# Mutational analysis of a minibinder against ABHD10

The target was a bacterial protein annotated as mitochondrial palmitoyl-protein thioesterase ABHD10, or possibly one domain of it.

Target sequence: MENTLVFIHGLESTSQGTKAQYFKKNFPQMIIEDYTDDFKTRMRKLEGILDGKDHLILVGSSFGGLMAAQFALDHEKRVTKLILIAPALTIEGFESAVKQKLQIPVILYHGMKDDVVDPYAVKKIAEKAFNHLEHHLVDDNHPLNNVFPHLPWSKLLCSE

Starting binder sequence: MMSDEEVVRLAMEIAMRLLPRHIREAPPGSKIFLGIEFKRLPDGRRYFEIILETRHRGRVIRVVYSYHVN

Structure prediction before any mutation:
Amino acid sequence: MENTLVFIHGLESTSQGTKAQYFKKNFPQMIIEDYTDDFKTRMRKLEGILDGKDHLILVGSSFGGLMAAQFALDHEKRVTKLILIAPALTIEGFESAVKQKLQIPVILYHGMKDDVVDPYAVKKIAEKAFNHLEHHLVDDNHPLNNVFPHLPWSKLLCSE
Amino acid sequence: MMSDEEVVRLAMEIAMRLLPRHIREAPPGSKIFLGIEFKRLPDGRRYFEIILETRHRGRVIRVVYSYHVN
Repeated sequence: MENTLVFIHGLESTSQGTKAQYFKKNFPQMIIEDYTDDFKTRMRKLEGILDGKDHLILVGSSFGGLMAAQFALDHEKRVTKLILIAPALTIEGFESAVKQKLQIPVILYHGMKDDVVDPYAVKKIAEKAFNHLEHHLVDDNHPLNNVFPHLPWSKLLCSE
Repeated sequence: MMSDEEVVRLAMEIAMRLLPRHIREAPPGSKIFLGIEFKRLPDGRRYFEIILETRHRGRVIRVVYSYHVN
């Protein structure tokens, strides 16, 4: 059984950003698209791109992390695993949208020095939203410039 | 450069600051596990991880704090 890998970039990034290029090079089958406009428009595009797909492993960065988490809330049975990088869970009403905790594995990486998305505010929300959470607080900034390329992506993006 | 003893003391100090908060925030009846792992990066730099895992009625929340030292 093979998982479908998806990367969702952040608000001020594109499919040409550093993280997206890393994934294109190292995981060429990964679904990576451009998202623009407001949250609702981005979610509509994501829903369309992933229509009819299952066994998803979603990777989301910052605003794309928020998108990935919301998609998993709405479509949990289709998502095998959620990997979040400095996710912007503090906005767009995400916390109040959580009706039931996600049961799938969630792995979250966040820089302790992140001055764009507060890592401790996100931690509180993540603990409410996710039943099986591995939360990494690392000595890095918002983009995780130092840590990101050294994460065990082969292991993270493989099935259980 | 910190001695190995100073690194251990720093890790223990941080763990002592973090653990009470995790205990306070955990639901009644939770099991809380503390682990400290000392590691090296491929370039020889030292780091340690403070691992605080809370288990409650099948819920598993694992928090890993990573600190680099030299």

All structures and binding effects below were predicted, and experiments might show otherwise.

Step 1. The mutation V63F replaced a valine in the binder's third strand that packed against target Lys123. It was a predicted downgrade to binding, so the starting design remained the current lead. Phenylalanine reached target His135 as well, but binder Ile61 lost contact with target Glu127, suggesting that the ring crowded its neighbours.

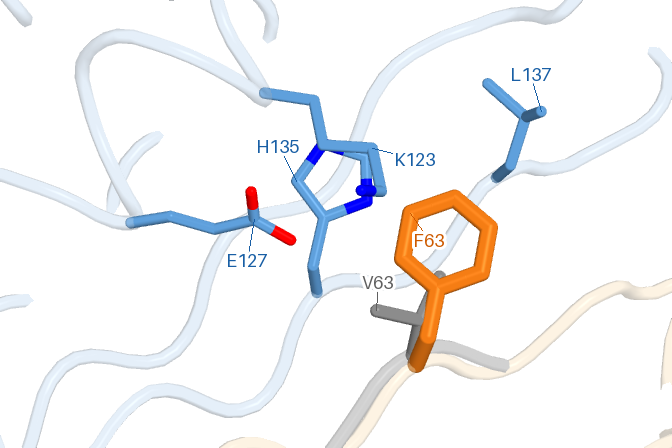
V63F near target Lys123, Glu127 and His135, with the old side chain gray, the new one orange and target residues blue. Here and below, any dashes link polar atoms that lie close in one sampled model; the text follows the consensus of the predictions, so the two can differ.

Step 2. R59F, I61W, V63Q and Y67E were made together in the third strand. Arg59 had met target Lys101, Glu127 and Asn131, Ile61 had packed on Glu127 and Leu133, Val63 on Lys123, and Tyr67 on Met112. The predicted outcome was a large decline. No reliable complex emerged, leaving individual effects unresolved.

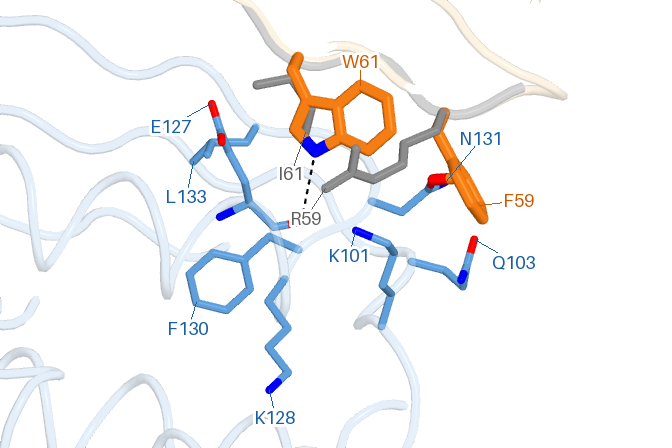
I61W and R59F with target Lys101, Glu127, Asn131 and Leu133.

Step 3. V64N altered a valine that packed on target His136 and formed backbone hydrogen bonds with His135 and Leu137. The variant was predicted to bind far less tightly than the current lead and could not be placed with confidence. Asparagine is polar and favors strands much less than valine, so it may have undermined the pairing of binder and target strands.

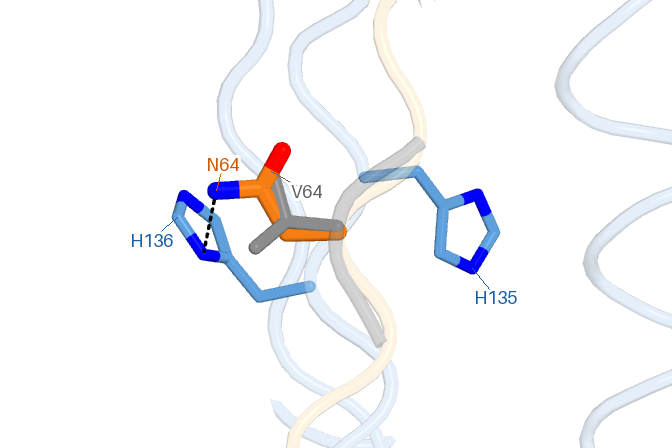
V64N beside target His135 and His136.

Step 4. E25H changed a helix residue that grazed target Lys123. It came with R62H and S66N, at strand positions that bonded to the target backbone and packed on Glu134 and Val138, respectively. With these in place, the modelled binder appeared to underperform the current lead badly. Its position was uncertain, although asparagine may again have suited the strand poorly.

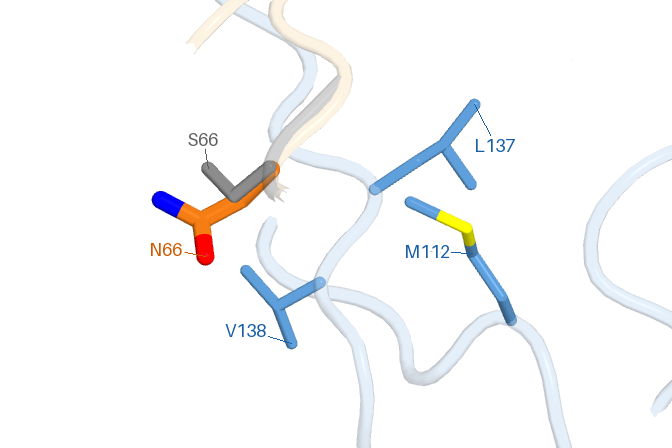
S66N, laid onto the earlier design's pose, with target Met112, Leu137 and Val138.

Step 5. V60A, I61V, R62I and V63Y rewrote a stretch that paired with the target backbone from Asn131 to His135 and packed on Lys123, Glu127, Leu133 and Glu134. The set amounted to a large predicted downgrade. Tyr63 added packing on target His135 and a hydrogen bond to Glu127, but Val61 no longer reached Glu127 and Ala60 lost its bond to Asn131. The new contacts apparently failed to offset those losses.

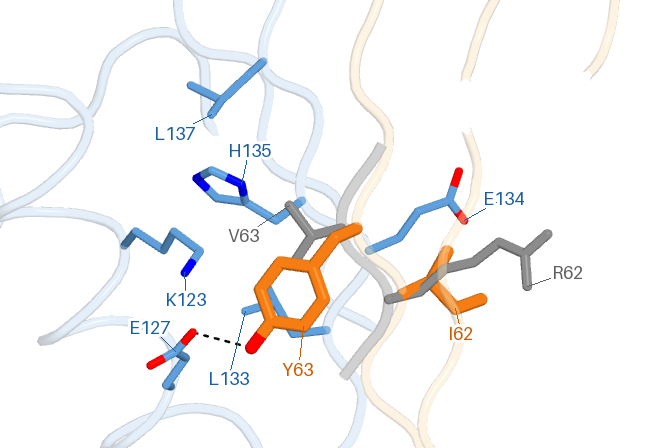
V63Y and R62I with target Lys123, Glu127, Glu134 and His135.

Step 6. R21F, at a helix position without steady target contact, accompanied V60A, V64L and S66W. Those strand residues all bonded to the target backbone, with Val64 also packing on His136 and Ser66 on Val138. Predicted binding declined. Yet Leu64 reached target Glu134, Trp66 reached Val147 and the Asp139 backbone, binder Arg62 formed a salt bridge with Glu134, and binder His68 met Asp139. These gains did not explain the result.

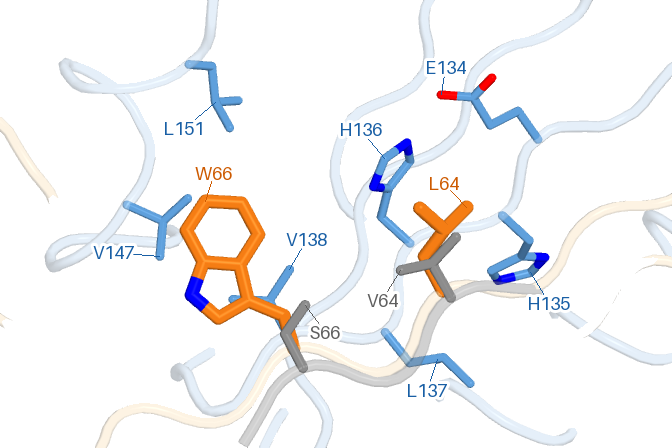
S66W and V64L with target Glu134, His136, Val138 and Val147.

Step 7. R59S removed an arginine that bonded to the backbone of target Glu127, packed on Asn131 and lay close to Lys101. The variant was predicted to bind more tightly and became the current lead. Serine bonded to the target's Asn131 backbone, and binder Tyr65 gained packing on Met112. Relief of the repulsion between arginine and Lys101, both positively charged, was a likely reason.

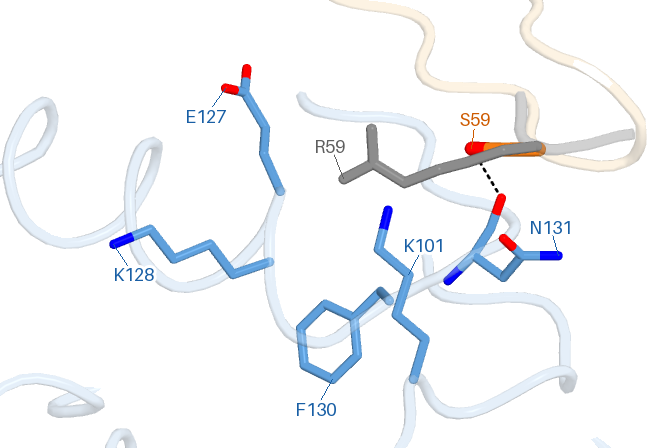
R59S near target Lys101, Glu127 and Asn131.

Step 8. P20E in the first helix and L41F in the first strand changed residues with no steady target contact, while V60F changed one paired with the backbone of target Asn131 and Leu133. The modelled binder appeared to outbind the current lead, and all three were carried forward. Phe60 kept the pairing, binder Gly58 bonded to Asn131, and binder His68 packed on Asp139. The strand may have become better seated at both ends, though no single mutation could be credited.

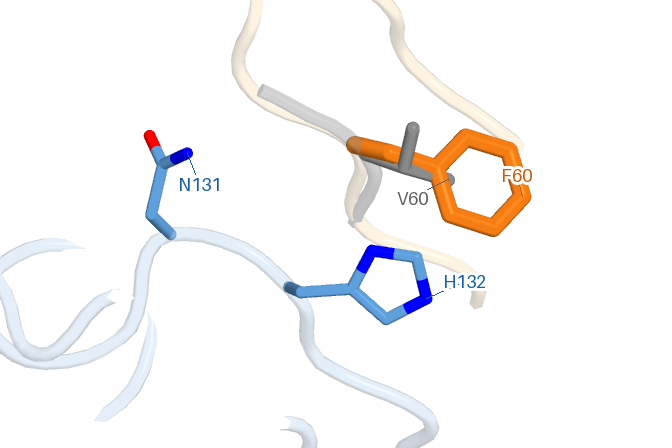
V60F beside target Asn131 and His132.

Step 9. V63L lengthened a side chain that by then packed on target Lys123 and His135. This was a large downgrade to predicted binding. Leucine kept the same partners, but binder His68 lost target Asp139. As with phenylalanine, the extra bulk may have displaced the strand.

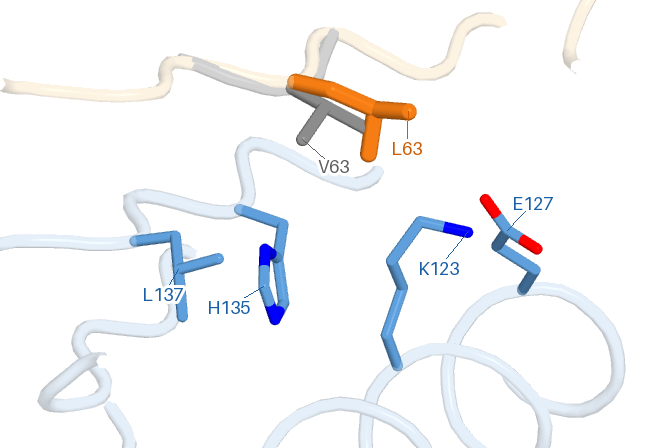
V63L with target Lys123, Glu127, His135 and Leu137.

Step 10. Y65D replaced a binder tyrosine resting on target Met112 and Leu137. The computed outcome was a steep decline. Aspartate retained only Leu137, binder Gly58 and Val63 lost their contacts with Asn131 and His135, and binder Arg21 approached the like-charged target Lys123. A short, charged side chain was probably a poor cover for this hydrophobic patch.

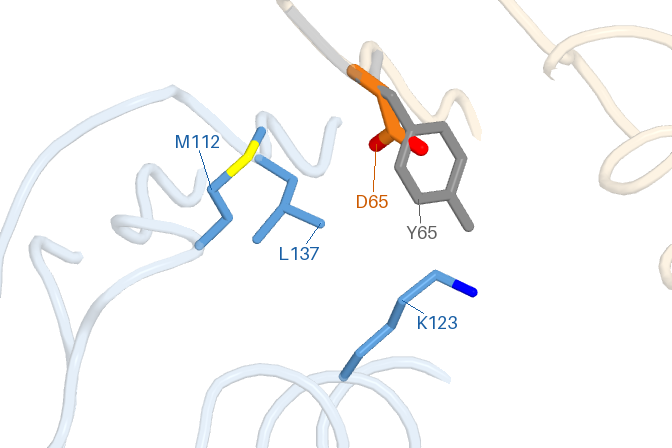
Y65D with target Met112, Lys123 and Leu137.

Step 11. G58A, F60Y, S66F and Y67F were combined. Loop residue Gly58 and strand residue Phe60 had bonded to the target backbone around Asn131, Ser66 had met Leu137 and Val138, and Tyr67 had packed on Met112. The variant was expected to bind far less tightly than the current lead. Those contacts survived, Tyr60 added target His132, and binder Glu25 formed a salt bridge with Lys123, while binder His68 lost Asp139. The contacts hardly accounted for so large a drop.

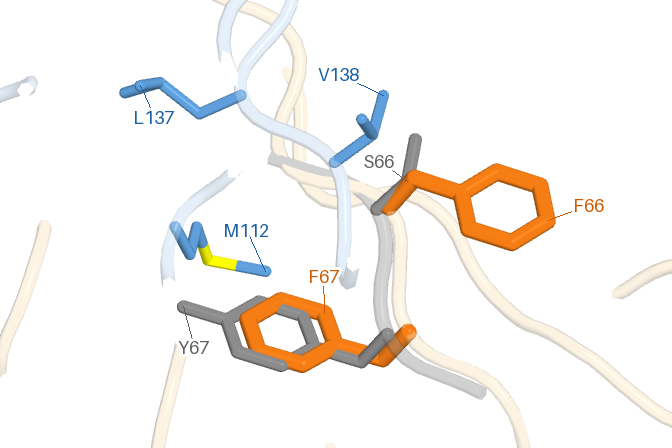
S66F and Y67F with target Met112, Leu137 and Val138.

Step 12. E53D, in the second strand and without steady target contact, joined F60V, V63I and S66V. Phe60 had paired with target Asn131 and Leu133, Val63 had touched Lys123 and His135, and Ser66 had met Leu137 and Val138. The model suggested that this binder underperformed the current lead. Val66 added a backbone bond to target Asp139, but binder Gly58 lost its bond to Asn131. That bond had arrived with Phe60, hinting that the ring helped position the loop.

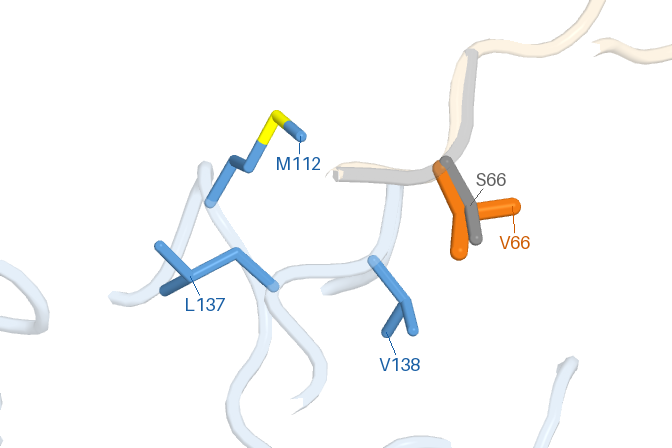
S66V with target Met112, Leu137 and Val138.

Step 13. E25N, at the helix position skirting target Lys123, came with F60M, R62Y and V64H. These strand residues had paired with the target backbone from Asn131 to Leu137, and Val64 had packed on His136. Together the mutations were a severe predicted downgrade, with no dependable binding geometry. A polar residue at position 64 may have contributed, as with V64N.

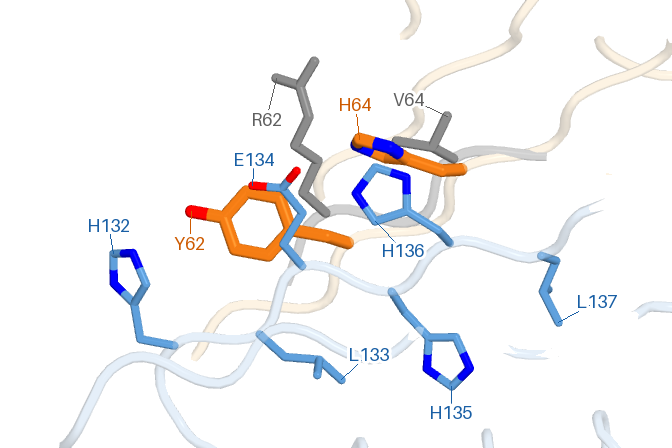
R62Y and V64H, laid onto the earlier design's pose, along target His132 to Leu137.

Step 14. G58S, V63L and S66V changed the binder residues facing target Asn131, Lys123 and His135, and Leu137 and Val138, respectively. The predicted result was a decline. All these contacts persisted, and binder Glu25 gained a salt bridge with target Lys123. Leu63, already unfavorable alone, was the likeliest cause.

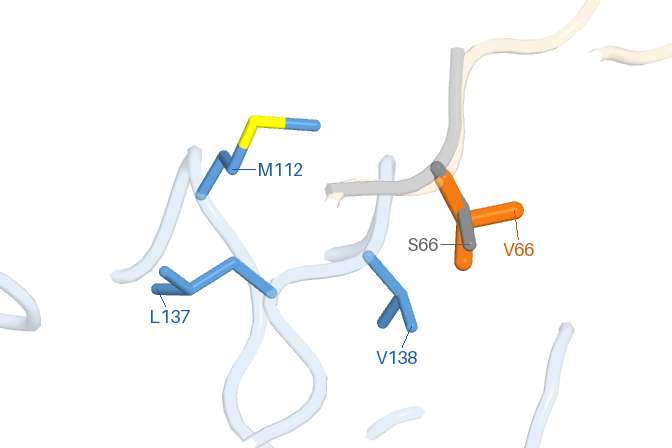
S66V near target Met112, Leu137 and Val138.

Step 15. G58S was made alone, at the loop glycine with a backbone hydrogen bond to target Asn131. The variant was predicted to bind about as tightly as the current lead and was not retained. The bond remained, consistent with a contact that needed no particular side chain.

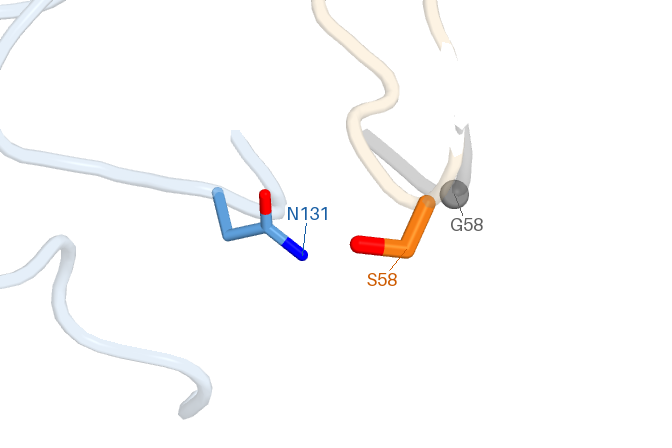
G58S beside target Asn131.

Step 16. G58T, S59W and F60H altered the segment beside target Asn131, where Ser59 also brushed Lys101, while Y65Q replaced the tyrosine on Met112 and Leu137. In the prediction, this binder fell far short of the current lead. No trustworthy arrangement was found, though removing the ring at position 65 had also been costly with Y65D.

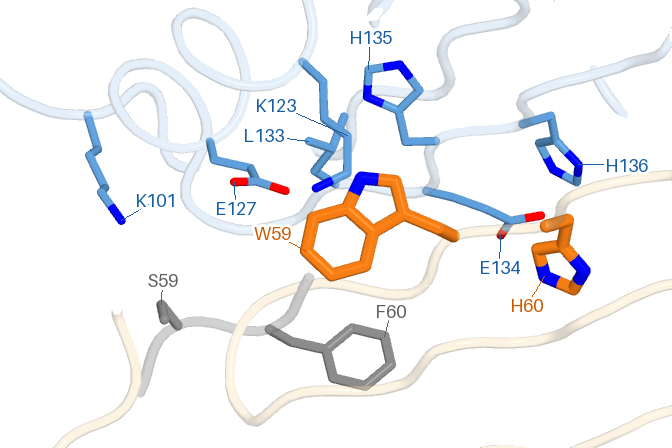
F60H and S59W, laid onto the earlier design's pose, with target Lys101, Glu127 and Leu133.

Step 17. R21E and I23V changed the first helix, where Arg21 grazed target Tyr120 and Ile23 had no steady contact. G58S and S66V accompanied them, at the positions facing target Asn131 and Leu137 to Val138. The combination was a predicted upgrade and became the current lead. Glu21 and Val23 made no steady contact, and the others kept their partners, so the contacts did not explain the gain. Valine's preference for strands, or less positive charge near target Lys123, may have helped, but neither was isolated.

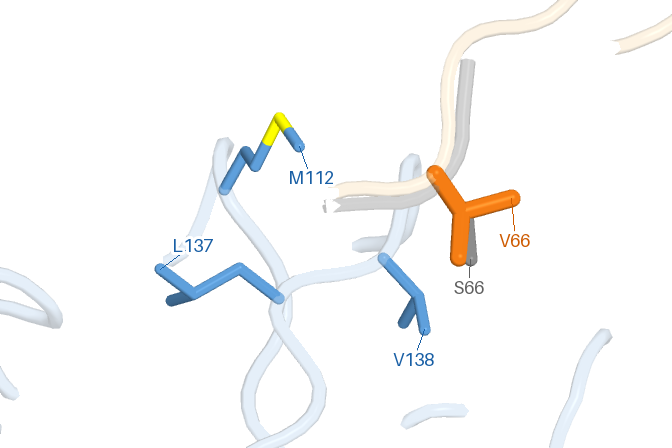
S66V alongside target Met112, Leu137 and Val138.

Step 18. V63L was introduced into the new lead, where Val63 still packed on target Lys123 and His135. Computed binding declined. Leucine touched the same residues, again suggesting that the compact, β-branched valine fitted this site better.

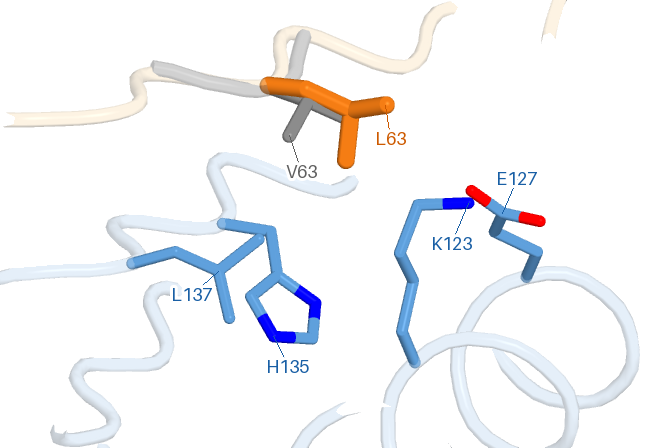
V63L near target Lys123, Glu127 and His135.

Step 19. M12R in the first helix and G35A in the first strand changed residues without steady target contact, and H22Q changed a helix residue that lightly touched target Lys123. The variant was predicted to bind about as tightly as the current lead and was not kept. Gln22 made the same marginal contact and the others still made none, which fitted the neutral result.

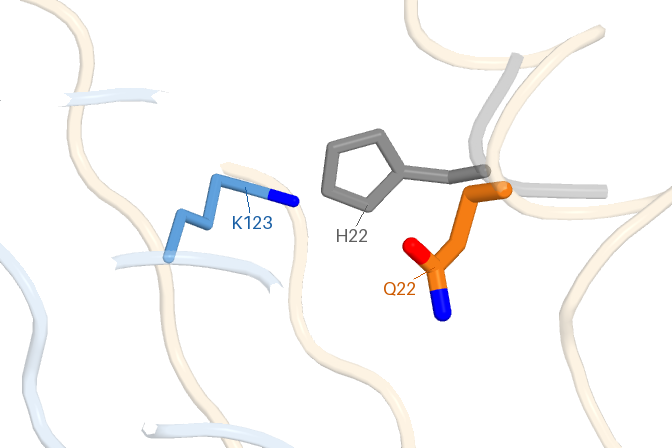
H22Q near target Lys123.

The best design overall was that of step 17, carrying P20E, R21E, I23V, L41F, G58S, R59S, V60F and S66V. It was predicted to bind far better than the starting design, with a confidently modelled interface.

Final binder sequence: MMSDEEVVRLAMEIAMRLLEEHVREAPPGSKIFLGIEFKRFPDGRRYFEIILETRHRSSFIRVVYVYHVN

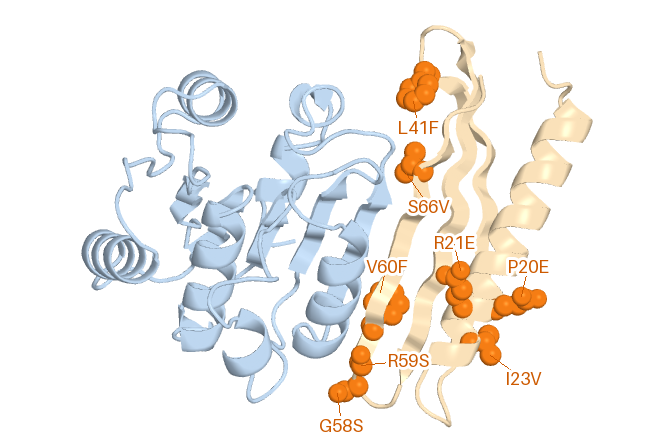
The final complex, with the target pale blue, the binder pale orange and side chains that differ from the start as orange spheres.

The predictions favored a binder strand running along target Asn131 to Leu137, paired through the backbone at binder positions 60, 62, 64 and 66. The best design had Phe60, Arg62 against target Glu134, Val64 against His136 and Val66 against Val138, although the benefits of Phe60 and Val66 were never isolated. Between these, the models favored hydrophobic packing: Ile61 on target Glu127 and Leu133, a compact Val63 on Lys123 and His135, and an aromatic Tyr65 on Met112 and Leu137. Binder Tyr67 on Met112 and His68 on Asp139 completed that end. At the other, a small, uncharged residue was preferred at position 59 near target Lys101, and either glycine or serine served at 58.

The predictions argued against arginine at binder position 59, anything larger than valine at 63, and polar or charged replacements at 64 and 65. Extra contacts from bulky side chains were no guarantee of better predicted binding, and preserving the fit of the paired strands appeared to matter more.